User: The target is a tyrosine specific protein phosphatases domain-containing protein from Bacteria, and the binder is a minibinder.
Target sequence: MRQKDAHSHTGQPIQVGPYTIYVAGAMHLDPDILSEFDVLIPLTEQLPPLGIGNFFLVLSAQLPDFGGVPDDWVEFLCGRVIPLLARCHQTGERVLCFCTAGHGRTGTLLASLIAILETEEETPDPIAAVRERHCHHAVETMAQAEGIFSLRGREVPSQYLNLR
Starting binder sequence: MSEEEKEDEKIIEEIKEFLKRIFRPEYGNLILAKSQNGKLVPEAEIEYDPETNSLYISATRVDSKKPKTRRFRVKL

In silico complex, binder last:
Amino acid sequence: MRQKDAHSHTGQPIQVGPYTIYVAGAMHLDPDILSEFDVLIPLTEQLPPLGIGNFFLVLSAQLPDFGGVPDDWVEFLCGRVIPLLARCHQTGERVLCFCTAGHGRTGTLLASLIAILETEEETPDPIAAVRERHCHHAVETMAQAEGIFSLRGREVPSQYLNLR
Amino acid sequence: MSEEEKEDEKIIEEIKEFLKRIFRPEYGNLILAKSQNGKLVPEAEIEYDPETNSLYISATRVDSKKPKTRRFRVKL
């Protein structure tokens, strides 16, 4: 029995600054779960089955599974993702972000949003924050960690130097 | 109006109301997605026209023997 491997990837809300974003691993998604959401942010190449009668607004953000962040990461987050989250917060629509397992690329997105939306005083370590709020396995590679901490103009702290 | 056409009009109105509520031009190119097993499948990319402040959506009924594409406009 795996008591400590009980992280949820099927729709727990995660706070990123003032906004709520829902997260999941794509392997746990089905049409009934998807019907709870209005906007999808897939970090993978393929969409899960969407179900009859459901429709969604999709903001695609294909990230490398084990790579870093794209060159336009700040523009994408600040210009597209955050305004979308803010609008959905205002309207009550729900945003679901997902990748295959829900912890590497999804964790990178979440930690990046935290790094932008929360001050260093509030949240000194965005990786630790996403690991607490979402999944202890969030952020799997040094390239991901570098992408996150560069948003604050910081080097990756020493506790993460053994990431892949 | 056929039953099929009445269902299409309902779906189109739901899409229009959804996009009016949530879409903003700064989002860039977004996709309106609907079930691959659904009767009406909107086109993958939404076209925004700043001259008319409108979205243009194309949707094709995939379960029809003669597929018909519906193109409609959403004034923002």
């Amino acid at each position: 029995m795996r008591q400590k491997d009980a992280h949820s990837h099927t729709g727990q809300p995660i706070q990123v600054g003032p906004y709520t974003i829902y997260v999941a691993g794509a392997m746990h998604l089905d049409p009934d779960i998807l019907s709870e959401f209005d906007v999808l942010i897939p970090l993978t190449e393929q969409l899960p089955p969407l179900g009859i009668g459901n429709f969604f607004l999709v903001l695609s953000a294909q990230l490398p599974d084990f790579g870093g962040v794209p060159d336009d990461w700040v523009e994408f987050l600040c210009g597209r993702v955050i305004p979308l989250l803010a609008r959905c917060h205002q309207t009550g629509e729900r945003v679901l972000c997902f990748c295959t397992a829900g912890h590497g690329r999804t964790g990178t997105l979440l930690a990046s949003l935290i790094a932008i939306l929360e001050t260093e005083e509030e949240t000194p370590d965005p990786i630790a924050a996403v690991r607490e709020r979402h999944c202890h396995h969030a952020v799997e590679t040094m390239a991901q960690a570098e992408g996150i901490f560069s948003l604050r103009g910081r080097e990756v702290p020493s506790q993460y130097l053994n990431l892949r | 109006m056929s039953e099929e056409e009445k269902e299409d009009e309902k779906i189109i109105e739901e899409i229009k109301e959804f996009l009016k509520r949530i879409f903003r031009p700064e989002y860039g190119n977004l996709i309106l997605a609907k079930s691959q097993n659904g009767k009406l499948v909107p086109e993958a990319e939404i076209e925004y026209d700043p001259e008319t402040n409108s979205l243009y959506i194309s949707a094709t009924r995939v379960d029809s023997k003669k597929p018909k594409t519906r193109r409609f406009r959403v004034k923002l």
Every structure and every outcome discussed here is a model's prediction; none of it was measured in an experiment. The first step makes two swaps on the binder, Phe18Tyr/Asn29Asp. Does the pair hurt the binder's binding?

Reply: Yes, it is predicted to hurt binding, by a plain margin, so the starting sequence remains the working design. There, the binder's Phe18, on its first helix, lies against target Phe55, Phe56 and Leu57, while the backbone of Asn29, in a loop, hydrogen-bonds to target Arg80. With both swaps the model gives no trustworthy placement of the interface. The contacts therefore can't say which swap matters, or why.

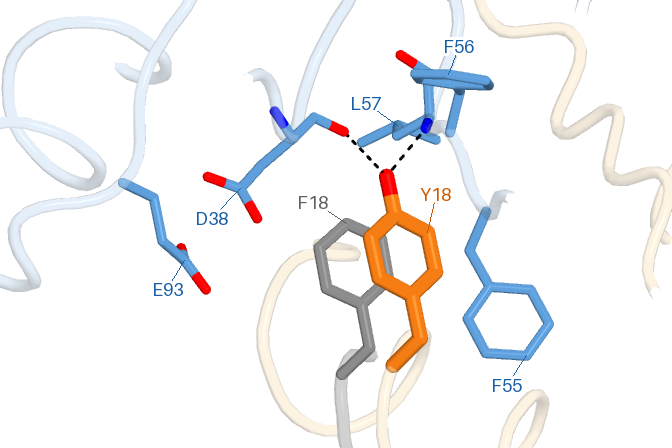
Phe18Tyr on the binder, with the old side chain in gray, the new one in orange and target residues, including Phe55, Phe56 and Leu57, in blue. The close-ups each come from a single predicted structure, whose polar contacts are dashed; the text goes by what most predictions agree on, which may be fewer bonds.

User: What's the effect of Phe18Gly on binding to the target?

Reply: Negative, by prediction, and plainly so; Phe18 stays. Its ring covers target Phe55, Phe56 and Leu57, three greasy residues. Glycine has no side chain to put there, which is the likely reason for the drop. The variant's own interface isn't modelled confidently, so its remaining contacts are unknown.

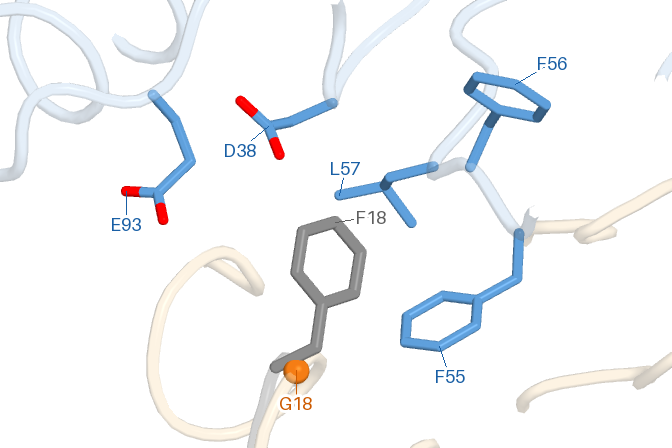
Phe18Gly on the binder, laid onto the earlier design's pose, near target Phe55, Phe56 and Leu57.

User: Next come Leu19Tyr/Lys20Asp, side by side on the first helix. Does this variant show enhanced affinity over the working design?

Reply: No, its predicted affinity is plainly diminished, and neither swap is kept. The old contacts offer little explanation: Leu19 only grazes target Leu57, and Lys20 only comes near target Arg87. On charge alone, an aspartate near Arg87 might even look attractive. The model can't settle on a pose for the pair, so the cause stays open, as does each swap's share.

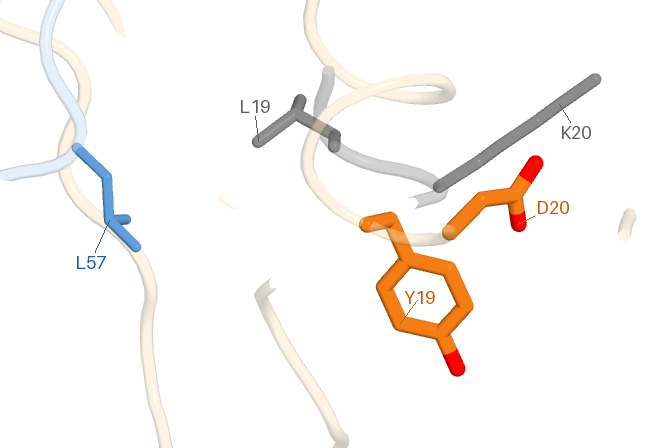
Leu19Tyr and Lys20Asp on the binder's first helix, near target Leu57.

User: Explain how Arg24Tyr/Lys34His changes binding to the target.

Reply: It boosts predicted binding, plainly, and both swaps join the working design. Residue 24 is in the loop after the helix. Arg24 lies against target Arg87; Tyr24 does too, and also touches target Thr91. One plausible reason for the gain is that tyrosine makes this contact without setting a second positive charge beside Arg87.

At position 34, on the first strand, histidine keeps lysine's contact with target Phe55. Elsewhere, the binder's Glu26 gains a salt bridge with Arg87, while Arg21 loses one with target Glu93 and Asn37 loses its contact with target Ile52. The two swaps came together, so neither can claim the gain.

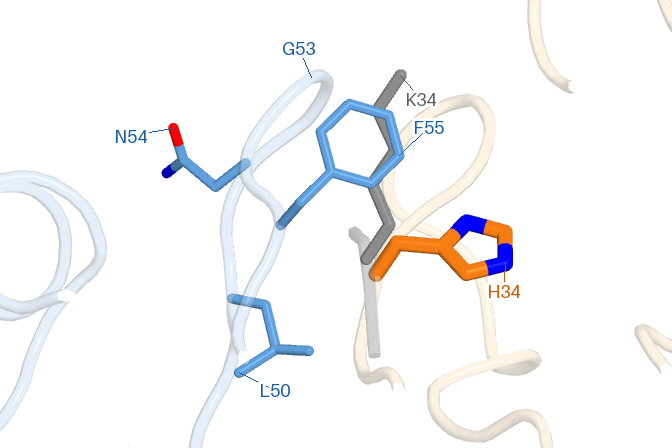
Lys34His on the binder's first strand, near target Leu50, Gly53, Asn54 and Phe55.

User: I would appreciate it if you could let me know whether Phe18Tyr/Ala33Trp tends to improve or spoil binding to the target.

Reply: It tends to improve it, the model predicts, by a plain margin, and both swaps are carried forward. Tyr18 still covers target Phe55 and Leu57, though no longer Phe56, and its side chain now hydrogen-bonds to the backbone of Phe55.

The bigger change in contacts is on the first strand. Ala33 meets the target only through backbone pairing with Phe56. Trp33 keeps that pairing and reaches target Leu40, Pro42, Leu47, Pro48, Leu50, Val58 and Phe98. A broad aromatic side chain probably suits this greasy patch, which alanine is too small to cover. Still, the pair was not split, so the credit is shared.

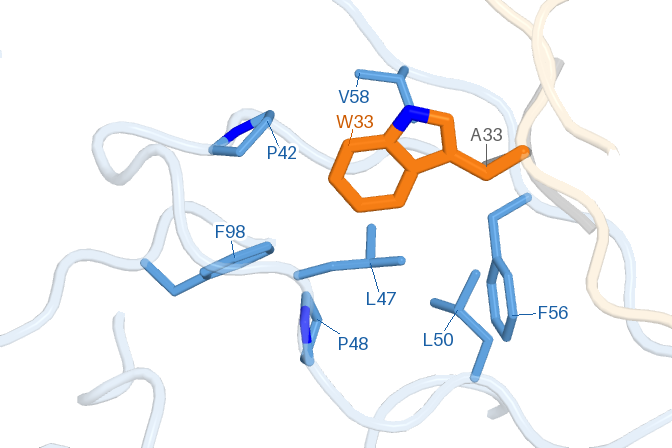
Ala33Trp on the binder, among target Pro42, Leu47, Pro48, Leu50, Phe56, Val58 and Phe98.

User: Does Asn29Asp/Asn37Asp hurt the binder's binding?

Reply: Yes, it hurts predicted binding, and by a large margin, so both asparagines stay. Asn29's backbone hydrogen bond to target Arg80 is gone, leaving Asp29 merely nearby. In another loop, Asp37 now sits against target Ile52, which Asn37 only grazed; a charged group against a greasy side chain is a likely mismatch.

Some contacts also fade elsewhere: Glu26 with target Arg87, Tyr27 with Val39, and Trp33 with Pro48. These losses look modest beside so large a drop, and the two swaps can't be told apart.

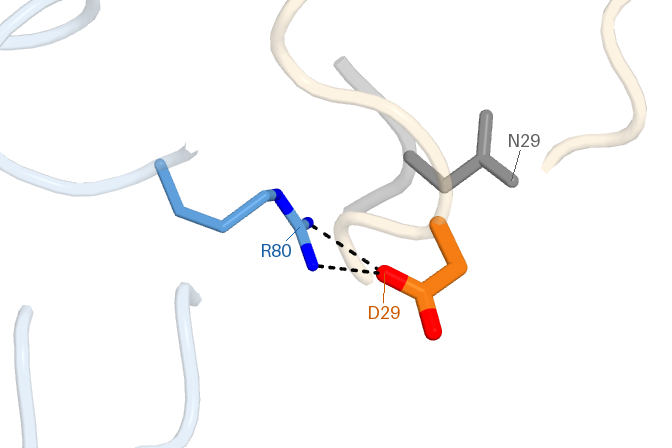
Asn29Asp in the binder's loop, near target Arg80.

User: What's the effect of Arg21Lys/Tyr24Arg on binding to the target?

Reply: Negative, and the predicted loss is large; the working design is unchanged. Arg21, on the helix, has no steady contact with the target to lose. Tyr24 has more at stake, since it lies against target Arg87, Thr91 and Glu93. That makes position 24 the natural suspect, but this step alone can't prove it, and the variant has no dependable modelled pose.

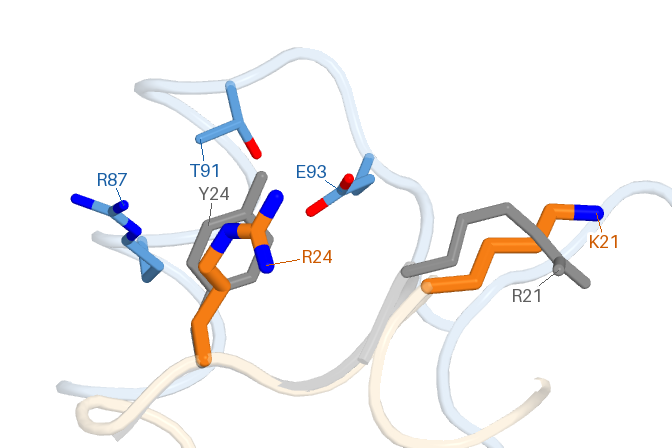
Arg21Lys and Tyr24Arg on the binder, laid onto the earlier design's pose, near target Arg87, Thr91 and Glu93.

User: Now Tyr24Arg by itself. Does this variant show enhanced affinity over the working design?

Reply: No, predicted affinity is strongly diminished, and Tyr24 stays. This swap alone is enough for a large loss, so the previous result doesn't need Arg21Lys to explain it. Arginine gives up the tyrosine ring and brings a positive charge towards target Arg87, so repulsion is a reasonable inference. It remains only that, because the new interface isn't confidently modelled.

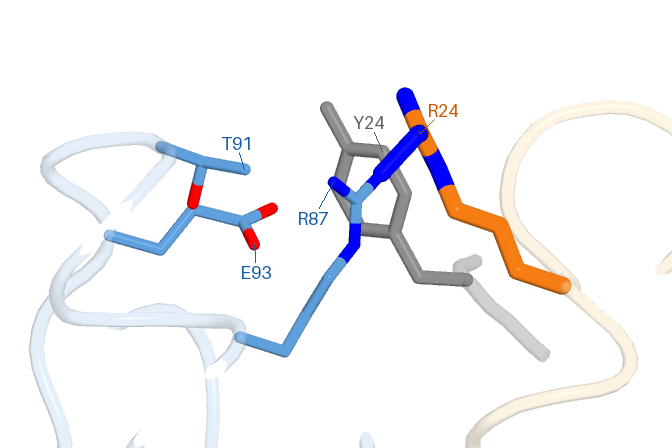
Tyr24Arg on the binder, near target Arg87, Thr91 and Glu93.

User: Explain how Leu30Pro/His34Asn changes binding to the target.

Reply: It erodes predicted binding badly, and neither swap is kept. Both positions are on the first strand, which runs along the target. Leu30 nestles against target Leu57, Val58 and Leu59. His34 touches Gly53 and Phe55, and its side chain hydrogen-bonds to the backbone of Asn54.

Proline is a poor fit for a strand because it is rigid and lacks a backbone NH, so it may disturb this whole edge. With no confident pose and two swaps at once, the share due to His34Asn is unknown.

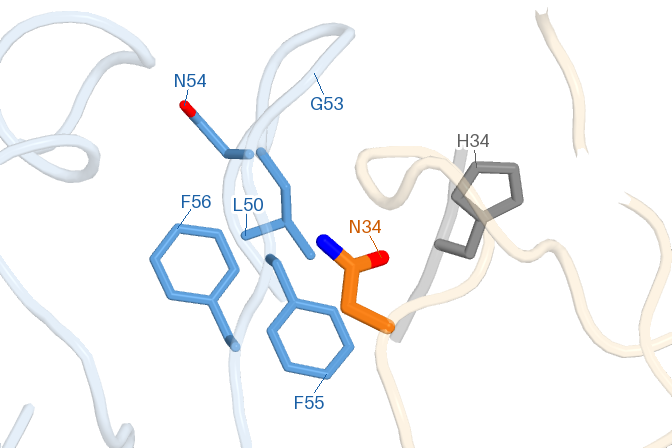
His34Asn on the binder's first strand, near target Leu50, Gly53, Asn54, Phe55 and Phe56.

User: I would appreciate it if you could let me know whether Leu32Ile/Leu40Gly tends to improve or spoil binding to the target.

Reply: It tends to spoil it, with a large predicted loss, so both leucines remain. Leu32, on the first strand, rests against target Phe55. Leu40, on the second, has no steady contact with the target. The contacts therefore don't account for the size of the drop. Glycine at 40 removes a whole greasy side chain and might unsettle the binder itself, but that is a guess, and the swaps weren't separated.

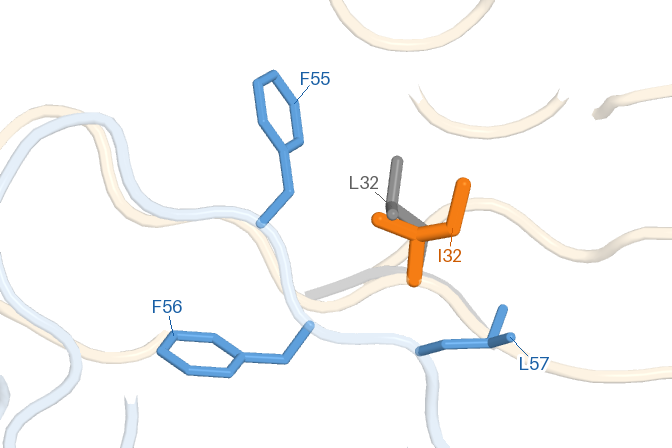
Leu32Ile on the binder's first strand, near target Phe55, Phe56 and Leu57.

User: The next step joins four swaps, Ile22Lys/Tyr24Arg/Asn29Asp/Pro50Glu. Does the set hurt the binder's binding?

Reply: No, it helps, with a plain predicted gain, and all four enter the working design. Lys22, on the helix, gives up Ile22's contact with target Leu57 but forms a salt bridge with target Asp38. That attraction between opposite charges may be part of the gain.

Arg24 is again close to the like-charged Arg87, yet here it also forms a salt bridge with target Glu93. Asp29 keeps the backbone hydrogen bond to Arg80, and Glu50 has no steady target contact, just like Pro50. Tyr24Arg alone is predicted to be very harmful, so its effect seems to depend on its company; which partner matters is not resolved.

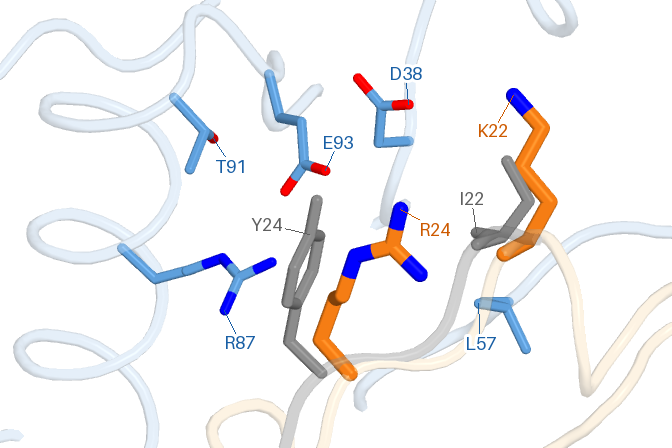
Ile22Lys and Tyr24Arg on the binder, near target Asp38, Leu57, Arg87, Thr91 and Glu93.

User: What's the effect of His34Lys/Ser35Pro on binding to the target?

Reply: Negative, a plain predicted loss, so His34 and Ser35 stay. Lys34 still touches target Phe55, as His34 does. Position 35 changes far more. Ser35's side chain hydrogen-bonds to the backbone of target Gly51, Gly53 and Asn54, and its own backbone pairs with Asn54. Pro35 touches Leu50, Gly51 and Phe56 but makes none of those hydrogen bonds. Having neither a hydroxyl nor a backbone NH, proline is a likely culprit, though the swaps came as a pair.

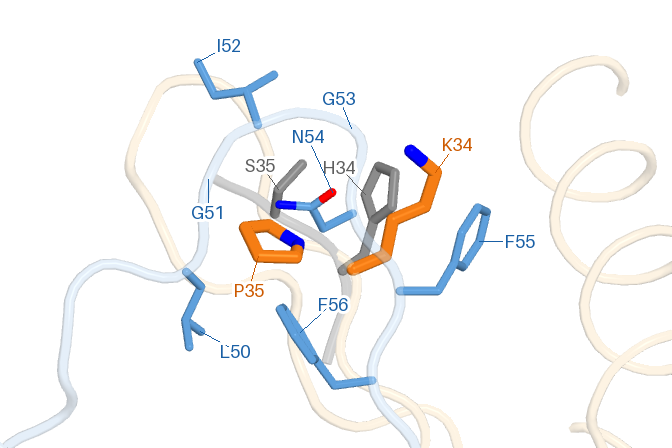
His34Lys and Ser35Pro on the binder, near target Leu50, Gly51, Ile52, Gly53, Asn54, Phe55 and Phe56.

User: Does the Pro42Phe variant show enhanced affinity over the working design?

Reply: Yes, predicted affinity is plainly enhanced, and Phe42 is carried forward. The swap stands alone, so the gain belongs to it, but its direct contacts don't explain it: Pro42, on the second strand, only grazes target Leu47, and Phe42 has no steady target contact.

The changes lie elsewhere. Gly38 now pairs backbone to backbone with target Gly51, Leu40 reaches target Leu50, and Tyr27 touches Arg87 while losing its backbone hydrogen bond to Arg80. Perhaps phenylalanine, more at home in a strand than proline, helps the binder hold its shape.

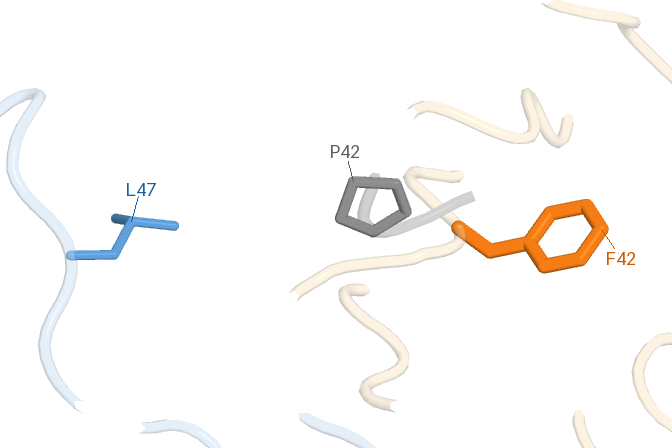
Pro42Phe on the binder's second strand, near target Leu47.

User: Explain how Ile31Thr/Ser35Glu changes binding to the target.

Reply: It erodes predicted binding, plainly, and neither swap is kept. Thr31 retains Ile31's backbone pairing with target Val58. At 35, the backbone pairing with Gly53 and Asn54 and the contact with Leu50 also survive. What changes is the side chain's hydrogen bonding: serine reaches the backbone of Leu50, Gly51 and Asn54, glutamate only that of Ile52.

Glutamate's greater size and charge probably suit this spot less well than small, neutral serine. Gly38 also loses its pairing with Gly51, and Trp33 its contact with Phe56. The part played by Ile31Thr remains unknown.

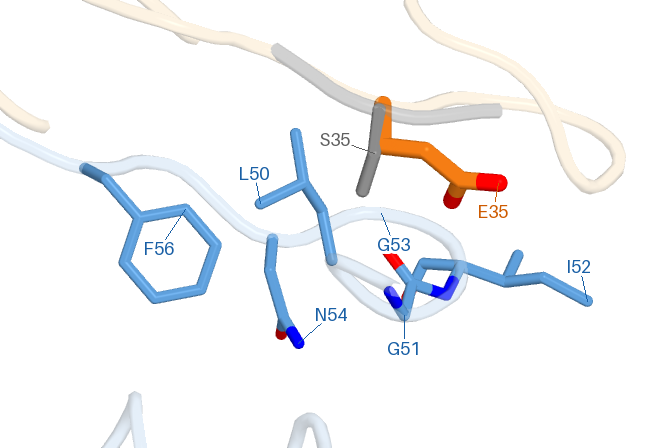
Ser35Glu on the binder, near target Leu50, Gly51, Ile52, Gly53, Asn54 and Phe56.

User: I would appreciate it if you could let me know whether Glu14Ile/Trp33Leu tends to improve or spoil binding to the target.

Reply: It tends to spoil it, by a plain predicted margin, so Glu14 and Trp33 stay. Ile14, near the start of the helix, touches target Phe55 just as Glu14 does. Trp33 spreads over target Pro42, Leu47, Leu50, Phe56 and Val58, whereas Leu33 keeps only Val58 and the backbone pairing with Phe56. Leucine is greasy but probably too small to cover the patch. The two swaps were not tested apart, so this points to position 33 without proving it.

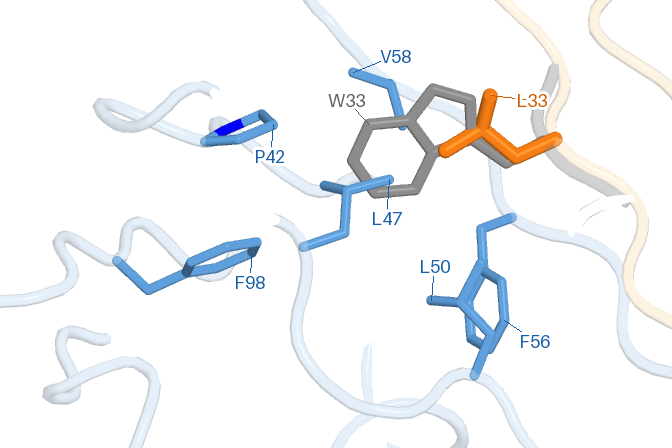
Trp33Leu on the binder, among target Pro42, Leu47, Leu50, Phe56, Val58 and Phe98.

User: Does Leu30Gly hurt the binder's binding?

Reply: Yes, it hurts predicted binding, and by a large margin; Leu30 stays. Leu30 fits against target Val39, Leu57, Val58 and Leu59, while Gly30 is merely close to Val58 and Arg80. Losing that greasy side chain is the likely cause, and here no second swap blurs the picture. Tyr27 regains its backbone hydrogen bond to Arg80, but that doesn't make up for the loss.

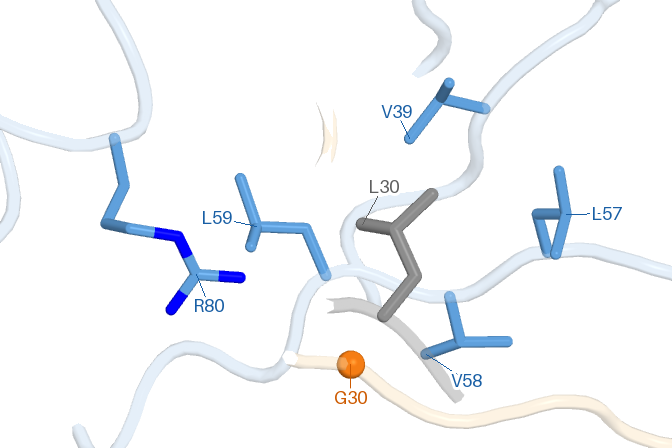
Leu30Gly on the binder's first strand, near target Val39, Leu57, Val58, Leu59 and Arg80.

User: Which design stands as the overall best, and what does this target want from a binder?

Reply: The best is the working design that took in Pro42Phe, predicted to bind far better than the starting one.
Final binder sequence: MSEEEKEDEKIIEEIKEYLKRKFRPEYGDLILWHSQNGKLVFEAEIEYDEETNSLYISATRVDSKKPKTRRFRVKL

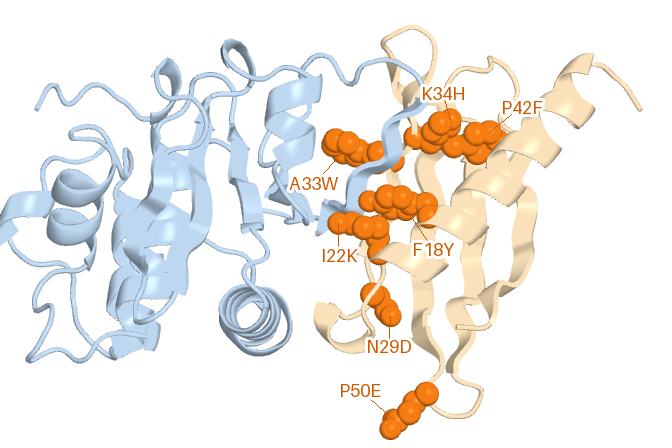
The whole final complex, with the target in pale blue, the binder in pale orange and the side chains that differ from the start as orange spheres.

Reply: The predictions favor a binder whose first strand lies along target residues 50 to 59. Position 30 wants a greasy side chain such as leucine; glycine there is very costly on its own. Position 33 seems to want a broad aromatic, with tryptophan covering the patch around Pro42, Leu47, Leu50 and Val58, though its swaps always had partners. Position 35 appears to want small, polar serine, which hydrogen-bonds to the target's backbone; proline and glutamate both came in losing pairs.

On the helix, position 18 wants an aromatic ring against Phe55 and Leu57. Glycine fails there, while tyrosine appears in both a losing and a winning pair. Around Arg87 and Glu93, charge needs balance: arginine at 24 is predicted to be harmful alone but acceptable alongside Lys22, Asp29 and Glu50. Position 42, away from direct contact, favors phenylalanine over proline. The things to avoid are glycine where a side chain covers the greasy surface, probably proline in the first strand, and charge added without a partner.